# Side-chain substitutions in a nanobody against PtsP

The starting design was a 122-residue nanobody modelled against bacterial phosphoenolpyruvate-protein phosphotransferase PtsP.

Target: MLKVLKRIVQEVTAARQLSEALGVLVQQINKAINAEAASVYLIDTKHAEYVLIATEGLNKQAQFRVRISLDSGLVGLVGRREEPINIEDAPAHPDFYHNPLLGEEHLKAFLGVPIIQHRKLYGVLIVQQAEQRHFDDTEESFLITLAAQLGGSLPTQRLQEN

Starting nanobody: QVQLQESGGGLVQPGGSLRLSCAASGFTLTLAKESWVRQAPGEGREWVSDISGSGGERYYADSVKGRFTIARDNVKNTLYLLMDSLKSDDTAVYYCARYEIDEEVAEIDEYWGQGTQVTVSS

This is the structural model for those sequences.
Amino acid sequence: MLKVLKRIVQEVTAARQLSEALGVLVQQINKAINAEAASVYLIDTKHAEYVLIATEGLNKQAQFRVRISLDSGLVGLVGRREEPINIEDAPAHPDFYHNPLLGEEHLKAFLGVPIIQHRKLYGVLIVQQAEQRHFDDTEESFLITLAAQLGGSLPTQRLQEN
Amino acid sequence: QVQLQESGGGLVQPGGSLRLSCAASGFTLTLAKESWVRQAPGEGREWVSDISGSGGERYYADSVKGRFTIARDNVKNTLYLLMDSLKSDDTAVYYCARYEIDEEVAEIDEYWGQGTQVTVSS
Repeated sequence: MLKVLKRIVQEVTAARQLSEALGVLVQQINKAINAEAASVYLIDTKHAEYVLIATEGLNKQAQFRVRISLDSGLVGLVGRREEPINIEDAPAHPDFYHNPLLGEEHLKAFLGVPIIQHRKLYGVLIVQQAEQRHFDDTEESFLITLAAQLGGSLPTQRLQEN
Repeated sequence: QVQLQESGGGLVQPGGSLRLSCAASGFTLTLAKESWVRQAPGEGREWVSDISGSGGERYYADSVKGRFTIARDNVKNTLYLLMDSLKSDDTAVYYCARYEIDEEVAEIDEYWGQGTQVTVSS
């Protein structure tokens, strides 16, 4: 677990561009834990929306084209709570927002964690699986730790700076 | 601000070929992704193809796979769509889109051209 975490952070940090770094991230998360999809949303502060930047397992055409209001969806819930959200049946959840462009209709399990640096929310990191289950404490802790490390090492540390 | 200008559309017979161009000009930030999207009369917009900012990842809709090729010339800052084996179903206005990330102010900007008409004669 620690070796895999360090490897992922090193590969993300070596990327020359943020979008490339996040693409590597989602690929590596899917390899490291038992998930069918891994995705990263970043906040676009100008439009007050989450934008899907990278996914492995959802439709690639959704990248940069799916935008979610800060007040909407499970992604919005993660951001508003600034806590892990771990749900066994995402489509059944009252905050679930469906966008067919994502191709997530078959996915049940949802784990989302906030990406926070210096008390500022940058985005949300998500894993999903078709199996109706909660992600376990090891999977949750891994994602929380990874999101925390990314907040400190992303090339865009100034995104929310005034 | 980025401005996108499509060109290269026109009237072509079934089985024919066209090359669409999309020239980007103006102030540009870190290029994250470019796309071709088309809209047939009375239809919604249909995604056609994507190319990553690095140029290393290319994706195509099933309806065009094997017939269309997306390419980018970084020197000219121009996106291309090479269309072969055209069918009447390819008749549409073709739009290019460009996505940029402003890493300093946390903005993710989306730019669109005005479109170019492709008509495949029946």

Numbering is sequential along each chain, with no antibody scheme. The binder's A32 and K33 in CDR1 and Y99, I101 and I108 in CDR3 gathered around target F64. Binder residues 105–107 followed the target loop carrying T45 and K46, while framework W47 rested against target Q61 and R65.

All structures and outcomes here were computed, and none was checked experimentally.

## A106V and I108D

Predicted binding with A106V and I108D was far weaker than for the starting design, the first incumbent. In CDR3, A106 had hydrogen-bonded through its backbone to target T45, and I108 had nestled against target D44, V51, I53 and F64. The candidate could not be placed reliably. Aspartate plausibly suited that greasy, partly acidic patch poorly, though valine may have contributed.

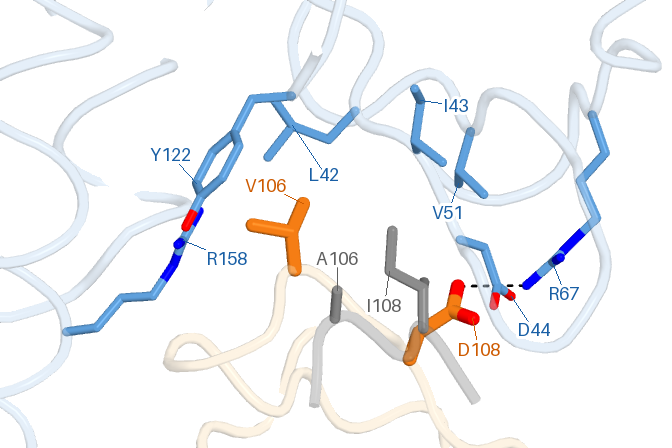
I108D and A106V (old side chains gray, new orange) with target residues in blue, including D44, V51 and Y122. Only one of the repeated predictions is pictured each time, with dashes for its possible hydrogen bonds; the text follows the consensus of the predictions, so the two can differ.

## S54G

When S54G was introduced, predicted binding held steady, and the incumbent stayed. This CDR2 serine had no consistent partner and glycine only grazed target Q17, so the hydroxyl seemed dispensable.

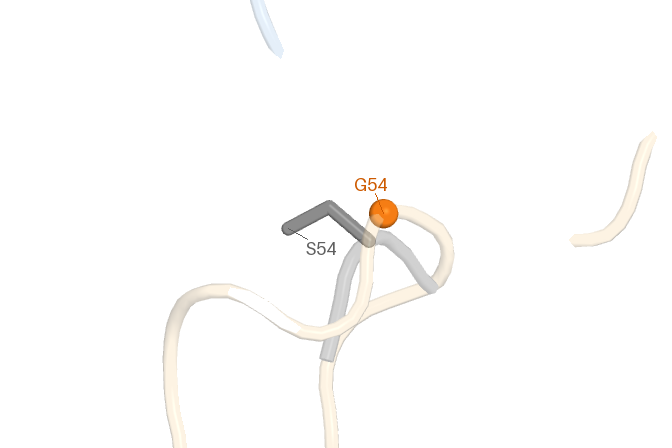
S54G, with no target residue near enough to draw.

## A32L

With A32L, binding was expected to be far poorer. Alanine had sat against target F64, whereas the leucine candidate had no dependable binding mode. The larger side chain may have been crowded in this version of the binder.

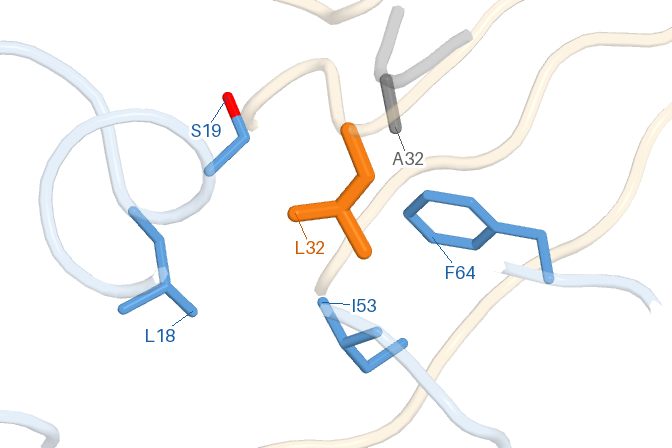
A32L beside target L18, S19, I53 and F64.

## A106N

Modelled binding after A106N was better than the incumbent's. Asparagine kept the backbone bonds to target T45, added a hydrogen bond to the backbone of target I43 and met target Y122. Its amide offered reach and polarity that alanine lacked, which probably helped. Binder E103 and I108 also gained hydrogen bonds, to target L18 and D44 respectively. A106N was carried forward.

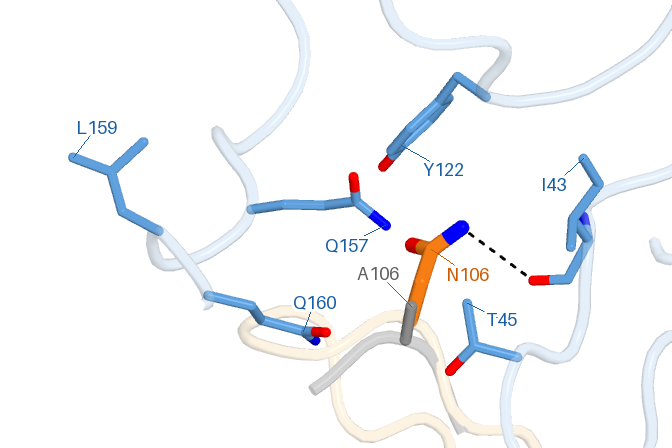
A106N among target I43, T45 and Y122.

## A32L, S54G and E57F

The candidate combining A32L, S54G and E57F was predicted to be a far looser binder. A32 had leaned on target F64, while S54 and E57 in CDR2 had skimmed target Q17 and Q27. No trustworthy arrangement emerged. Leucine was the natural suspect given its earlier result, but was not isolated here.

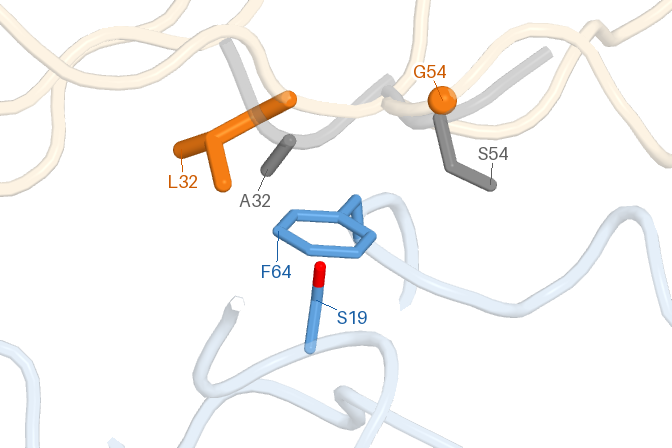
A32L and S54G, overlaid on the earlier design's pose, near target S19 and F64.

## E57D and N106T

Computed binding strength with E57D and N106T seemed level with the incumbent, which was retained. The shorter aspartate lost a faint contact with target Q27. Threonine kept the backbone pairing with target T45 but gave up I43 and Y122, and binder I101 left target F64. A new salt bridge from binder E107 to target K46 may have compensated.

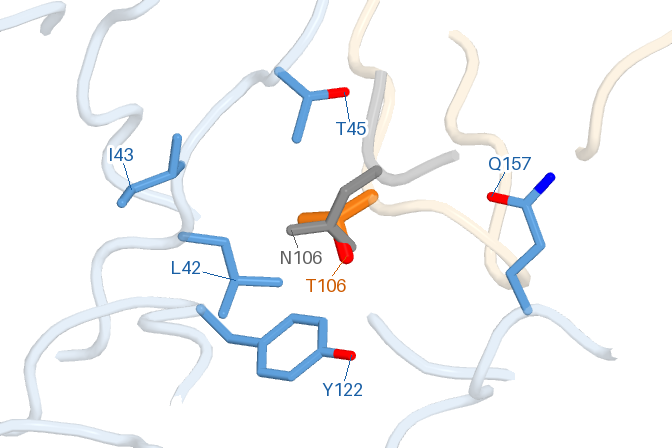
N106T near target I43, T45 and Y122.

## S54N and I101D

When S54N and I101D went in, predicted binding declined sharply. S54 had hardly reached target Q17, whereas I101 had belonged to the cluster around target F64. The candidate's placement was uncertain, but putting a carboxylate beside that aromatic ring seemed the likelier cost.

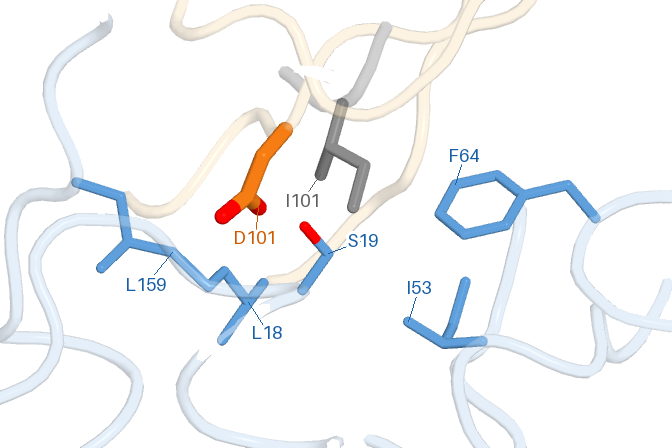
I101D near target L18, I53 and F64.

## T30V and D50G

With T30V and D50G, binding was expected to be much poorer. In the incumbent, CDR1's T30 touched target Q17 and CDR2's D50 formed a salt bridge with target R65. No reliable complex emerged. Removing the arginine's charge partner was a plausible cause, although T30V could not be excluded.

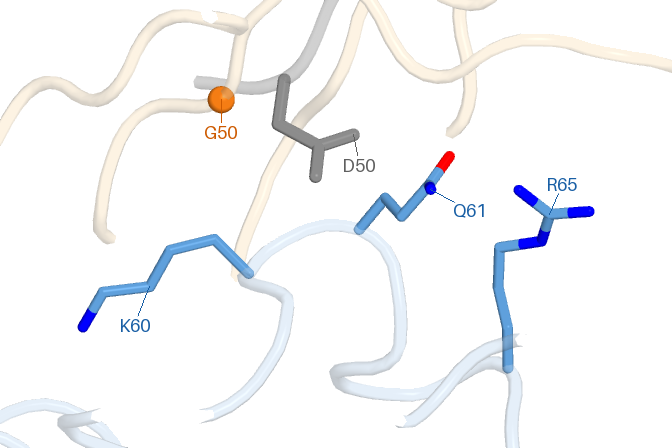
D50G beside target K60, Q61 and R65.

## A32L, E103F and V105E

Modelled binding after A32L, E103F and V105E was far worse. Leucine reached target L18 and I53 as well as F64. In CDR3, position 103 traded a hydrogen bond to target L18 for a backbone bond to target K120, while 105 kept its bond to target T45. The binder shifted, separating its S35 from target R65 and its I101 from target F64. Those losses may have outweighed the added contacts.

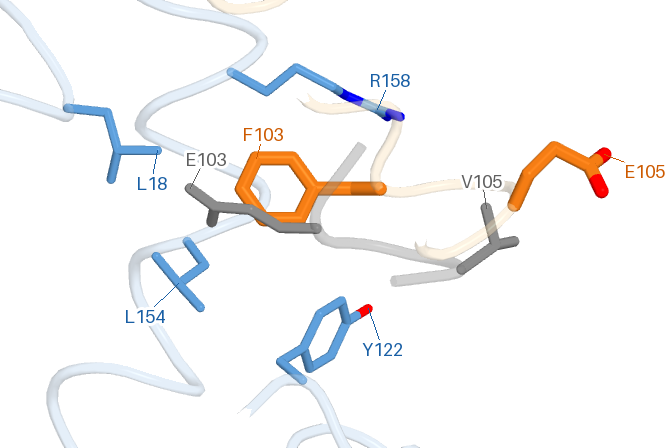
E103F and V105E, with the old binder overlaid on the new pose, near target L18, Y122 and L154.

## S54Y and I108M

Pairing S54Y with I108M gave a far looser predicted binder. Tyrosine settled against target Q17 and E20, where serine had made little contact. Methionine preserved the backbone bonds but exchanged target F64 for I53, and binder K33 also lost F64. A less enclosed phenylalanine might explain the drop.

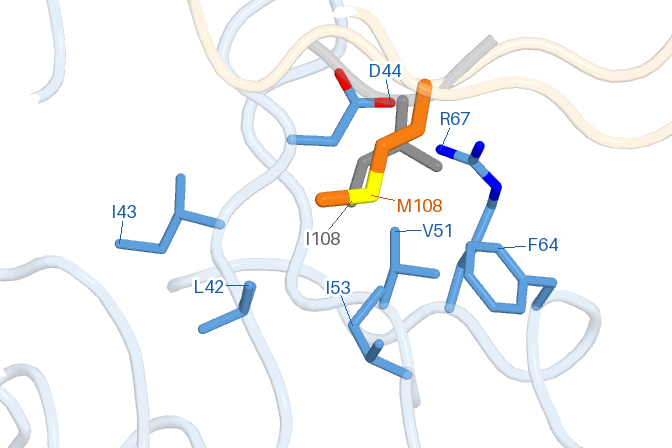
I108M among target D44, V51, I53 and F64.

## S35N, Y99V and D109G

Predicted binding strength with S35N, Y99V and D109G was far below the incumbent's. S35 in CDR1 had hydrogen-bonded to target R65, Y99 had flanked target F64, and D109 in CDR3 had formed a salt bridge with target K46. With all three altered and no credible placement, their effects could not be separated.

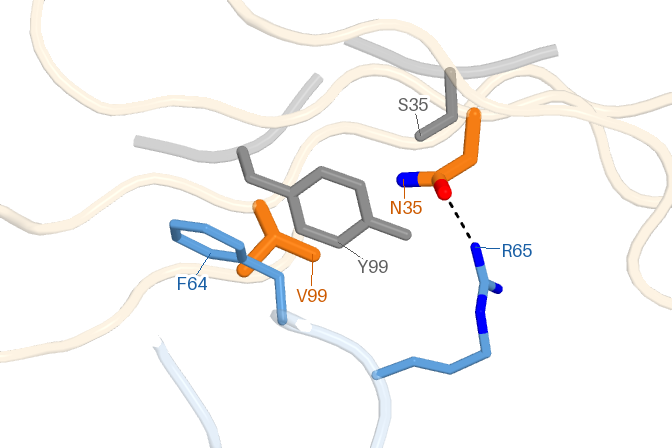
Y99V and S35N beside target F64 and R65.

## A32L on the N106 background

When A32L alone was introduced into the incumbent, predicted binding fell steeply. Alanine had contacted target F64, and the leucine candidate again could not be positioned with confidence. Asparagine at binder position 106 had evidently not helped accommodate it.

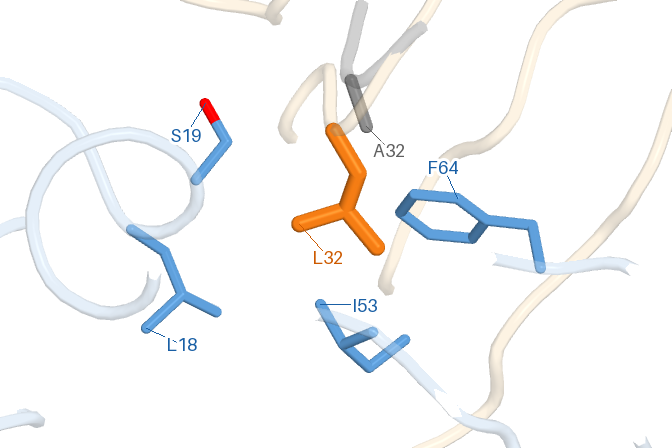
A32L with target L18, S19, I53 and F64.

## K33S, E103F and V105E

With K33S, E103F and V105E, binding was expected to be comparable, so the incumbent stood. Serine still touched target F64, shedding both lysine's hydrogen bond to target Q63 and its positive charge near target R65. F103 lay against target L18, L154 and P155, and E105 kept the backbone bond to target T45. The binder shifted and lost contacts, including its N106 bond to target I43, perhaps cancelling any relief from repulsion.

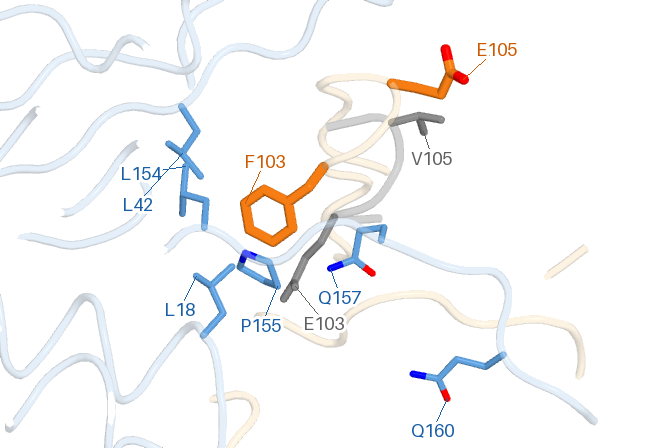
E103F and V105E near target L18, L154 and P155.

## K33A, S54G and E57F

Modelled binding after K33A, S54G and E57F was better, and all three were carried forward. Alanine stayed against target F64 without bringing a like charge near target R65. Where glutamate had only brushed target Q27, phenylalanine lay along the target helix at E20, G23, V24 and Q27. Binder S52, G54 and G55 gained hydrogen bonds to target E20, although binder I101 left target F64. Reduced repulsion and a better-seated CDR2 may both have contributed.

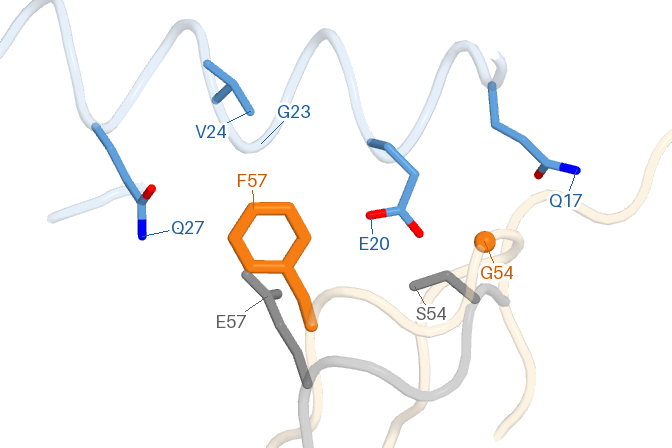
E57F and S54G beside target Q17, E20, G23, V24 and Q27.

## T30N and A32L

The candidate with T30N and A32L was predicted to bind more tightly and became the incumbent. Position 30 lost its marginal contact with target Q17, while position 32 kept target F64 but lost a backbone bond to target S19. Binder W47 gained target K60, and binder E103 left target L18 and hydrogen-bonded to target T156.

These contacts did not clearly explain why leucine was now tolerated. Only K33A and T30N separated this candidate from the earlier A32L, S54G and E57F combination, so one or both presumably let CDR1 accommodate it.

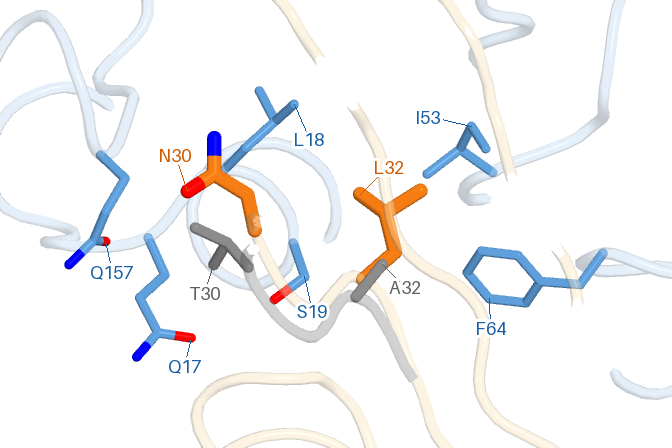
A32L and T30N near target Q17, S19 and F64.

## What the target wants

The best design, predicted to bind far better than the start, carried T30N, A32L, K33A, S54G, E57F and A106N.

Final nanobody: QVQLQESGGGLVQPGGSLRLSCAASGFTLNLLAESWVRQAPGEGREWVSDISGGGGFRYYADSVKGRFTIARDNVKNTLYLLMDSLKSDDTAVYYCARYEIDEEVNEIDEYWGQGTQVTVSS

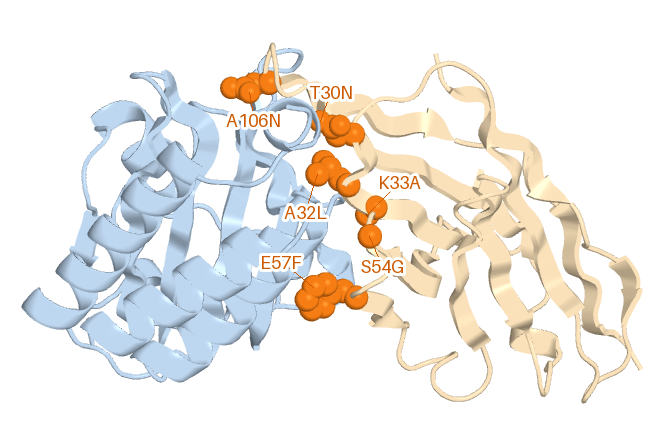
The final complex, with the target pale blue, the binder pale orange and side chains differing from the start as orange spheres.

The predictions favored nonpolar or aromatic side chains at binder positions 32, 33 and 99 around target F64, with isoleucines at 101 and 108 against target L18 and V51 respectively. They favored acidic D50 and D109 opposite target R65 and K46, with binder S35 and W47 also engaging that arginine. Binder N106 suited the target's T45 loop, while a glycine-rich CDR2 with aromatic F57 suited the helix around target E20.

The changes to avoid, mostly inferred from combined substitutions, were acids at binder positions 101 and 108, removal of the salt bridges, and leucine at 32 while T30 and K33 remained.